The binder covers a largely acidic surface of a Psychrobacillus protein that contains a Rho termination factor N-terminal domain. A loop and a glutamate-rich strand run through the middle of this surface, with a helix and neighbouring strands alongside. The binder is an antibody Fv. Structures and outcomes alike are computed, so every shift in binding is a prediction rather than a measurement.

Target sequence: MPDYKVTFASNVKLGTEVYRKGDTATISEEVFESIEKQKLIEPKFEEIEQKVKSIEEMTVPELKKYAKDNEIDLGDAKKQKEILEAIQAAEEVESLNGGNTPDGDDDQTPPGE

Starting design: VH: EVQLVESGGGLIQPGGSLRLSCAASGLTSRIPEISWVRQAPGKGLEWVSVINMYDRTYYADSVKGRFTISRDNSKNTLYLQMNSLRAEDTAVYYCARLGYSLNSWGQGTLVTVSS VL: DIQMTQSPSSLSASVGDRVTITCQASQDKPLGFNWYQQKPGKAPKLLIYDASNLQTGVPSRFSGSGSGTDFTFTISSLQPEDIATYYCQQSGARSDTFGQGTRLEIK

Backbone model:
């Protein structure tokens, strides 16, 4: 799950990429375990924890992918704020079991023009 | 978050041996790469040794041949075996994860080498 | 082995002053470069990792910059609680190296 920044101890080809001795690169955990056991990297490395982005931190392309993956209709939303609000509203509606006046269950399904 | 606690420091005569322990907790997976770093009284930080997640080790020239770093995964504990101790080995010894944001230090254990 | 030159070795400044500490490393492509604060009787505390990234919970008056062999650490407005010794650290392929430290005092 984490990535690793490593220094190569010899010349290495990983897929289509070629690295020389002394080069540094960030590699996946699966690749790291394989090449560390083969002593193809130097003994010291940096573990890089991947942080899960909140939707407020996502770019427009990332939000569109998130909406598609979660079957959320964005309508005509184009800007980050609009897309973010559409996702938040859709997720609030799905979380409701009834029983409150939902902040995200407004009569706003249509945008006012 | 990884937490590290050192133990095993004390007073020892020159030429003696001592083993330090570093207990690791808060692990989400295996024991990460861990270093020993020492600090003589009133002096700066000196890196001593490292062991990686696959038991590969490296040592500072000042301790090579005398110190051995090791790990017991069943106890989540690292060790520094110190042999042929000298007065200049007198220091607070820290075990530390010297990574980027994944950086942790123990509180240290004092080793005093004196007649 | 990696060589590290940290300057100055000690520094005295007033509250509100801008403080700058430098390190020169012997290698062009370190694995990482970090800055630590150490108060008496305590373990070092990471402030800046990978030259310029502020560690979580560290005040924004602390910053770092640099690449290759030349690295700079800055406190934009010195506070009384910043009295400490500061260390740079270069992470290499097989070992780490610390600068000798900079003792910072308030006038």
């Amino acid at each position: 799950m984490p990535d690793y920044k490593v220094t190569f101890a010899s010349n290495v080809k990983l897929g289509t990429e070629v690295y020389r001795k002394g080069d540094t690169a960030t590699i996946s955990e699966e690749v790291f375990e394989s090449i560390e056991k083969q002593k193809l990297i130097e003994p010291k490395f940096e573990e890089i924890e991947q942080k899960v982005k909140s939707i407020e931190e996502m770019t427009v392309p990332e939000l569109k992918k998130y909406a598609k993956d979660n079957e959320i209709d964005l309508g005509d939303a184009k800007k980050q704020k609009e897309i973010l609000e559409a996702i938040q509203a859709a997720e609030e509606v799905e979380s409701l079991n009834g029983g409150n006046t939902p902040d995200g269950d407004d009569d706003q399904t249509p945008p006012g023009e | 978050e990884v937490q590290l606690v050192e133990s095993g420091g004390g007073l020892i005569q020159p030429g003696g041996s001592l083993r330090l322990s570093c207990a690791a907790s808060g692990l989400t997976s295996r024991i990460p790469e861990i270093s020993w770093v020492r600090q003589a009284p009133g002096k700066g930080l000196e890196w001593v040794s490292v062991i990686n997640m696959y038991d590969r080790t490296y040592y500072a020239d000042s301790v090579k041949g005398r110190f051995t770093i090791s790990r017991d995964n069943s106890k989540n504990t690292l060790y520094l075996q110190m042999n042929s101790l000298r007065a200049e080995d007198t220091a607070v010894y820290y075990c530390a994860r010297l990574g980027y944001s994944l950086n942790s230090w123990g509180q240290g254990t004092l080793v005093t080498v004196s007649s | 082995d990696i060589q590290m030159t940290q300057s100055p070795s000690s520094l005295s400044a007033s509250v509100g002053d801008r403080v700058t500490i430098t390190c020169q490393a012997s290698q062009d492509k370190p694995l990482g470069f970090n800055w630590y604060q150490q108060k008496p009787g305590k373990a070092p505390k990471l402030l800046i990792y990978d030259a310029s990234n502020l560690q979580t919970g560290v005040p924004s008056r602390f910053s770092g910059s640099g690449s290759g062999t030349d690295f700079t650490f800055t406190i934009s407005s010195l506070q009384p609680e910043d009295i400490a010794t500061y260390y740079c650290q270069q992470s290499g392929a097989r070992s780490d190296t610390f600068g000798q430290g900079t003792r910072l005092e308030i006038k």

Binder residues carry H: for the heavy chain or L: for the light, and target residues have no prefix. Numbering is sequential along each chain. Each mutant is made from, and compared with, the reference, meaning the best design so far.

## H:Leu102→Phe

H:Leu102, in CDR-H3, rests against Glu47 and Glu49. With phenylalanine there, predicted binding is reduced. The mutant cannot be placed reliably on the target, so no contacts explain the loss.

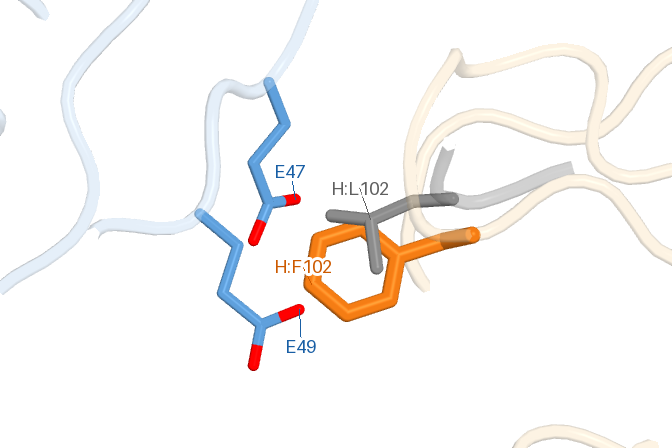
H:Leu102→Phe overlaid on the reference pose near Glu47 and Glu49, with the old side chain gray, the new one orange and target residues blue. Here and below, any dashes link polar atoms that lie close in one sampled model; the description keeps to bonds found in a majority of the models.

## H:Leu102→Ile

The same leucine, beside Glu47 and Glu49, becomes isoleucine. Predicted affinity falls, and the pose is again uncertain. Since both replacements are nonpolar, hydrophobicity alone seems insufficient here.

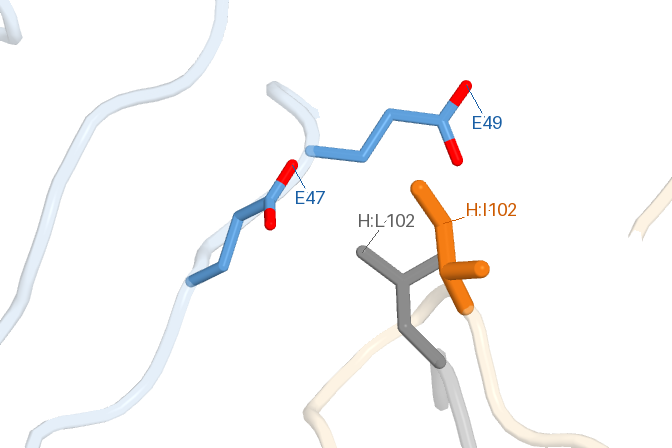
H:Leu102→Ile beside Glu47 and Glu49.

## H:Arg97→Gly with L:Ser91→Asp

H:Arg97 in CDR-H3 forms a salt bridge with Glu47, and L:Ser91 in CDR-L3 hydrogen-bonds to Glu46. Changing them to glycine and aspartate is predicted to be strongly deleterious, and no dependable pose emerges. Removing a positive charge while adding a negative one probably suits this acidic strand poorly, though the two effects cannot be separated.

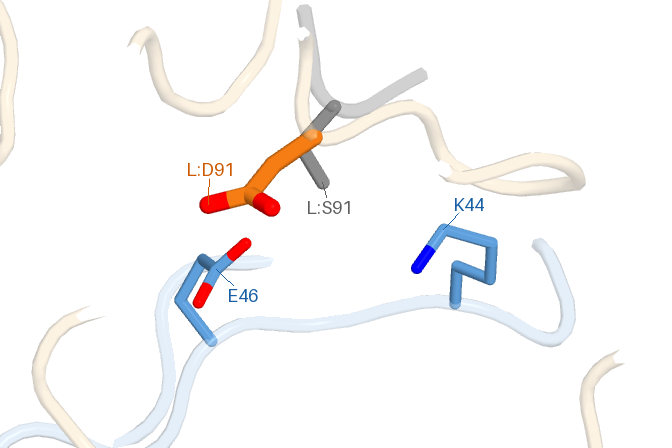
L:Ser91→Asp overlaid on the reference pose near Lys44 and Glu46.

## H:Tyr100→Ile

H:Tyr100 in CDR-H3 lies against Glu46 and Ile48, and its backbone hydrogen-bonds to Glu46. The isoleucine mutant is less likely to bind, by the model. Its placement is unclear, but a short, branched side chain may cover the strand less well than a flat ring.

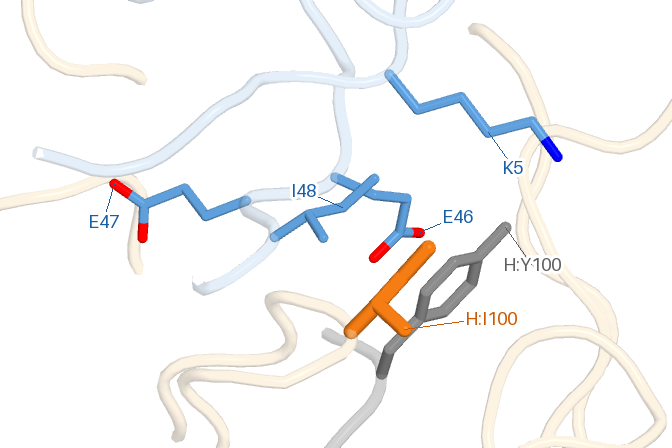
H:Tyr100→Ile with Lys5, Glu46, Glu47 and Ile48.

## H:Glu33→Gln with H:Leu102→Phe

H:Glu33 in CDR-H1 touches Lys44 and Phe45, making a salt bridge to the first and a hydrogen bond to the backbone of the second. It becomes glutamine, while H:Leu102, against Glu47 and Glu49, becomes phenylalanine. Predicted binding is improved, and this mutant becomes the reference.

Glutamine keeps the packing and the backbone bond without the salt bridge, and phenylalanine additionally reaches Ile48. Elsewhere, H:Tyr58 gains a hydrogen bond to Glu42, L:Ser91 one to Lys44, and L:Lys29 a salt bridge to Asp23. Phenylalanine alone is unfavourable, so glutamine makes the difference in its presence, perhaps by shedding negative charge near an acidic surface. Whether glutamine would help alone is untested.

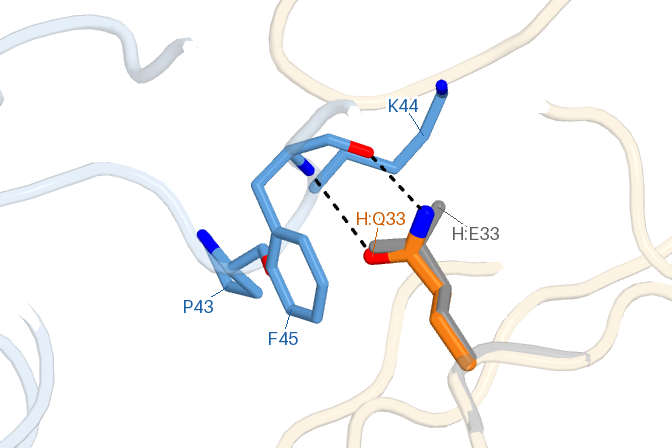
H:Glu33→Gln near Pro43, Lys44 and Phe45, with the old binder overlaid on the new pose.

## H:Ser29→Thr

H:Ser29 in CDR-H1 has no consistent contact with the target. Threonine is predicted to be neutral and is not kept. It finds no lasting partner either, which probably explains the tolerance. Farther off, H:Ser101 gains a hydrogen bond to the Glu49 backbone and H:Phe102 leaves Ile48.

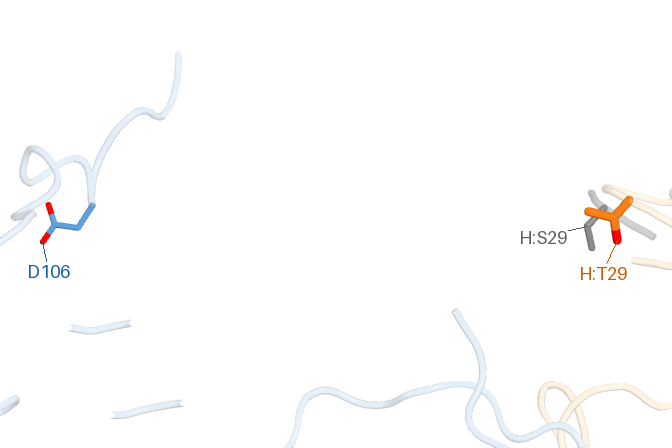
H:Ser29→Thr with the target's Asp106.

## H:Gly99→Arg

H:Gly99 in CDR-H3 only grazes Glu46. With arginine, predicted affinity falls sharply and the model settles on no clear pose. A positive charge might seem to suit the glutamate, but this position probably lacks room or needs glycine's backbone flexibility.

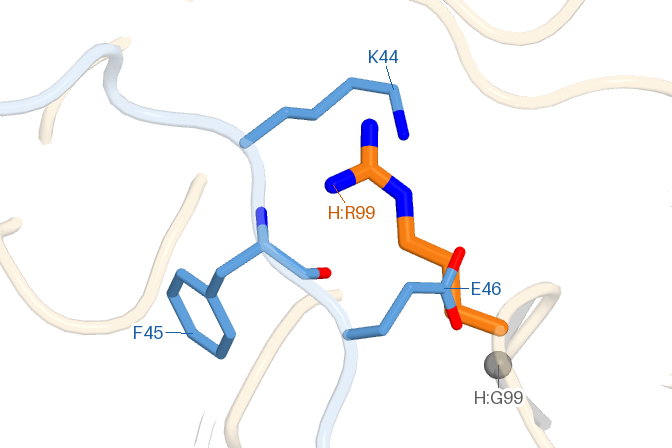
H:Gly99→Arg overlaid on the reference pose near Lys44, Phe45 and Glu46.

## L:Lys29→Asn

L:Lys29 in CDR-L1 forms a salt bridge with Asp23. The asparagine mutant is superior by the score and becomes the reference.

Asparagine hydrogen-bonds to the Gly22 backbone and to Thr24, against which it also rests. A short amide may fit this edge of the site better than a long, mobile lysine. H:Ser101 also gains a bond to the Glu49 backbone, while packing is lost between H:Gln33 and Lys44, H:Met53 and Tyr4, and H:Phe102 and Ile48.

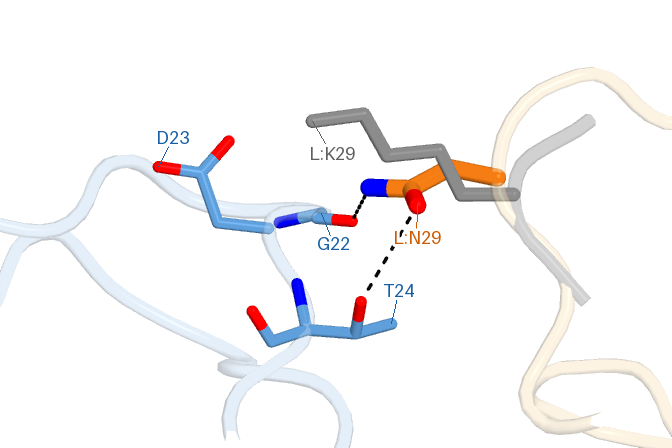
L:Lys29→Asn with Gly22, Asp23 and Thr24.

## H:Asn52→Lys

H:Asn52 in CDR-H2 hydrogen-bonds to Glu36 and the Pro43 backbone, and sits against Pro43 and Phe45. Lysine leaves predicted binding greatly reduced, with no trustworthy pose. The compact amide links helix and loop, a geometry that lysine probably cannot reproduce despite its complementary charge.

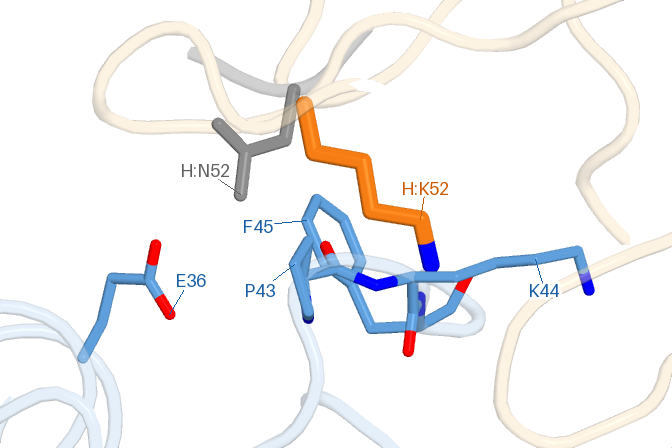
H:Asn52→Lys overlaid on the reference pose near Glu36, Pro43, Lys44 and Phe45.

## H:Ser101→Val

H:Ser101 in CDR-H3 touches Glu49 and hydrogen-bonds to its backbone. The valine mutant is far inferior by the score. Valine lies against Glu47, Ile48 and Glu49 but makes no hydrogen bond, suggesting that wider packing does not replace a small polar group. The salt bridge from H:Arg30 to the target's Glu33 also disappears.

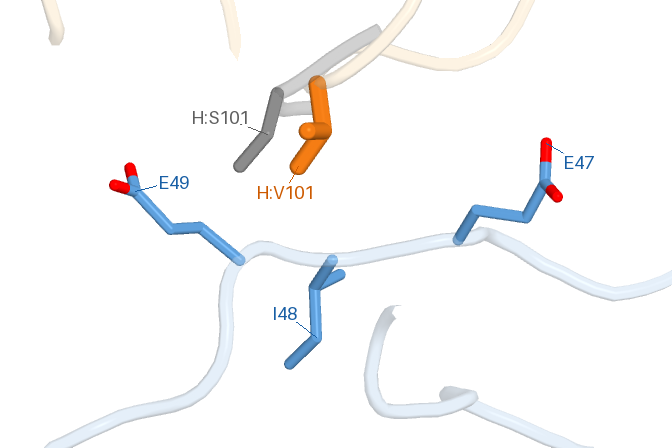
H:Ser101→Val with Glu47, Ile48 and Glu49.

## H:Arg30→Lys

H:Arg30 in CDR-H1 pairs with Glu33 on the target's helix. With lysine, predicted binding is essentially unchanged, and the reference stays. Lysine holds no stable contact, and L:Leu31 and L:Ser91 lose touch with Glu46. The salt bridge therefore appears dispensable.

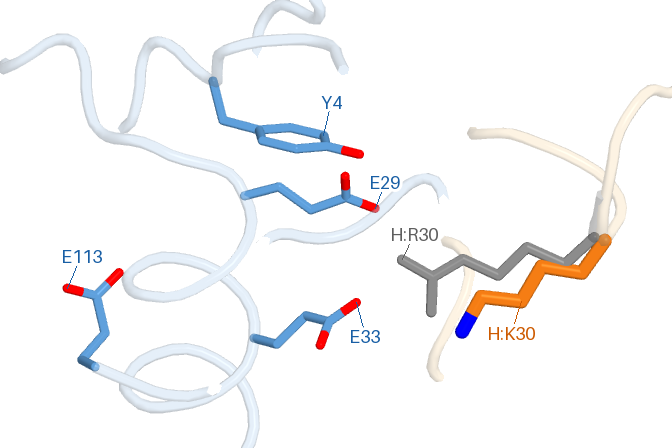
H:Arg30→Lys with the target's Tyr4, Glu29, Glu33 and Glu113.

## L:Pro30→Ser

L:Pro30 in CDR-L1 brushes Lys5 and Thr24. The change to serine is predicted to be neutral and is not carried forward. Serine touches the same residues just as lightly, so the position probably contributes little, although L:Asn29 loses its hydrogen bond to Thr24.

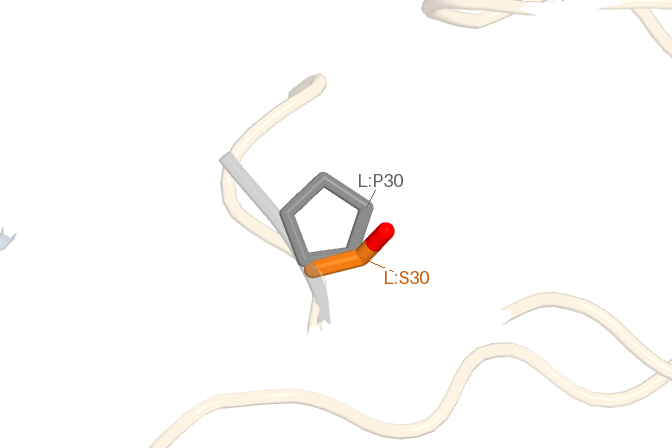
L:Pro30→Ser, with no target residue near enough to draw.

## H:Arg97→His

H:Arg97, the salt-bridge partner of Glu47, becomes histidine. The mutant is much less likely to bind, by the model. Histidine hydrogen-bonds to Glu47 instead, and H:Ser101 loses its bond to the Glu49 backbone. Because histidine is shorter and mostly uncharged, this suggests that arginine's reach and charge matter.

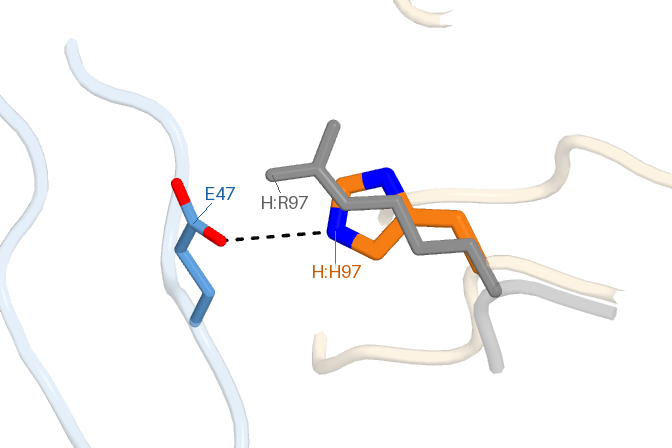
H:Arg97→His with Glu47.

## H:Tyr58→Leu

H:Tyr58 in CDR-H2 hydrogen-bonds to Glu42 and leans on Pro43. With leucine, predicted affinity rises, making this mutant the reference. Leucine keeps the Pro43 contact and gives up the hydrogen bond. An aliphatic side chain may suit the proline ring, but the contacts alone do not explain the gain.

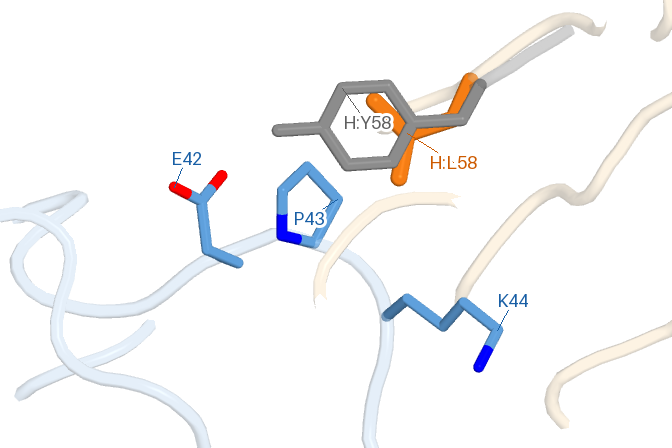
H:Tyr58→Leu with Glu42, Pro43 and Lys44.

## H:Ser101→Asp

H:Ser101 now touches Ile48 and Glu49 and still bonds to the Glu49 backbone. Aspartate is predicted to be highly deleterious. Its carboxylate sits close to Glu49, the serine's bond is gone, and H:Tyr100 loses its backbone bond to Glu46. Charge repulsion probably adds to the loss of the hydroxyl, which valine also lacks.

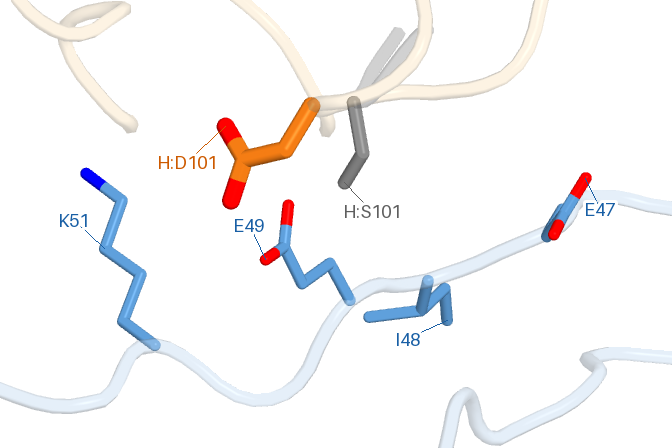
H:Ser101→Asp with Glu47, Ile48, Glu49 and Lys51.

## L:Ser95→Gly

L:Ser95 in CDR-L3 makes only marginal contact with Lys44. Glycine leaves predicted binding about unchanged and is not adopted. Its own contact is equally faint. L:Arg94 loses its salt bridge and packing with Glu42, perhaps offset as L:Ala93 meets Glu42 and both H:Gln33 and H:Leu58 meet Lys44.

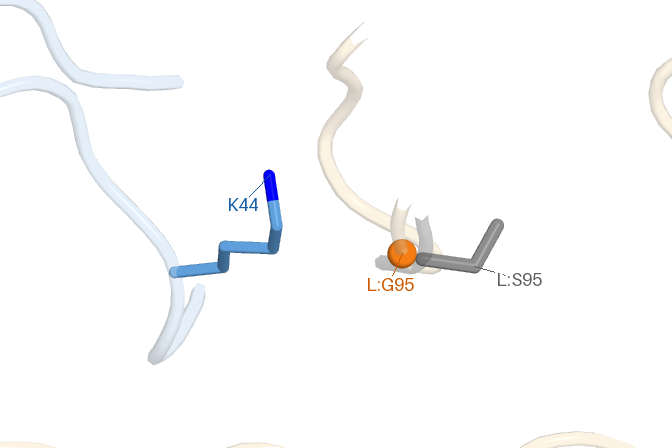
L:Ser95→Gly with Lys44.

## H:Gln33→Leu

H:Gln33 rests on Phe45 and hydrogen-bonds to its backbone. With leucine, predicted affinity falls steeply, and the binder has no reliable placement. Glutamate and glutamine both make the backbone bond, whereas leucine's side chain cannot and may leave a buried polar group unpaired.

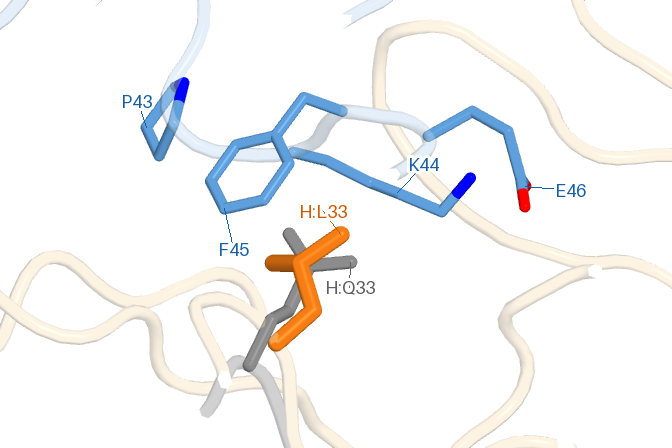
H:Gln33→Leu overlaid on the reference pose near Pro43, Lys44, Phe45 and Glu46.

## The final design and what the target favours

The best design is the reference established by H:Tyr58→Leu, which also carries H:Glu33→Gln, H:Leu102→Phe and L:Lys29→Asn. Its predicted binding is greatly improved over the start, and its interface is modelled with moderate confidence.

Final design: VH: EVQLVESGGGLIQPGGSLRLSCAASGLTSRIPQISWVRQAPGKGLEWVSVINMYDRTLYADSVKGRFTISRDNSKNTLYLQMNSLRAEDTAVYYCARLGYSFNSWGQGTLVTVSS VL: DIQMTQSPSSLSASVGDRVTITCQASQDNPLGFNWYQQKPGKAPKLLIYDASNLQTGVPSRFSGSGSGTDFTFTISSLQPEDIATYYCQQSGARSDTFGQGTRLEIK

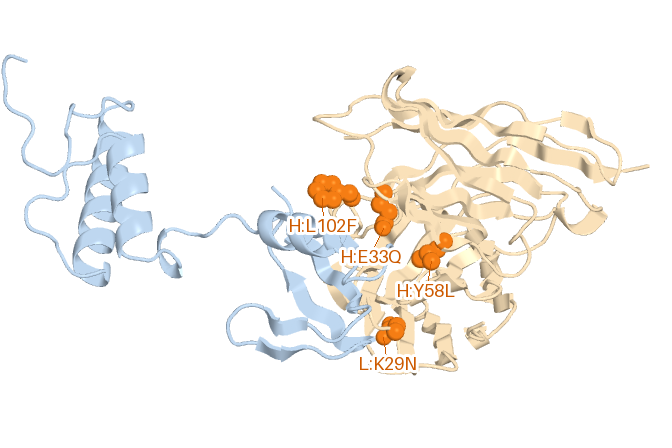
The whole final complex, with the target pale blue, the binder pale orange and side chains that differ from the start as orange spheres.

The predictions favour a binder that follows the target from Pro43 to Glu49 with neutral polar side chains bonded to its backbone: asparagine at H:52, glutamine at H:33 and serine at H:101. They also favour arginine at H:97 opposite Glu47, glycine at H:99 and tyrosine at H:100. Toward the edges, leucine at H:58 suits Pro43 and asparagine at L:29 suits Gly22 and Thr24. Phenylalanine at H:102 is supported only alongside H:Gln33.

In the final model, H:Met53 and H:Tyr54 cover Phe32, H:Arg56 pairs with Glu36, L:Asp96 pairs with Lys44, and L:Leu31 lies against Val6 and Phe45, although no mutant tests these positions. H:29, H:30, L:30 and L:95 tolerate the changes tried.

The predictions argue against adding acidic residues beside the glutamate-rich strand, replacing backbone-bonding side chains with hydrophobic ones, and putting long basic residues at H:52 or H:99 simply because the target is acidic.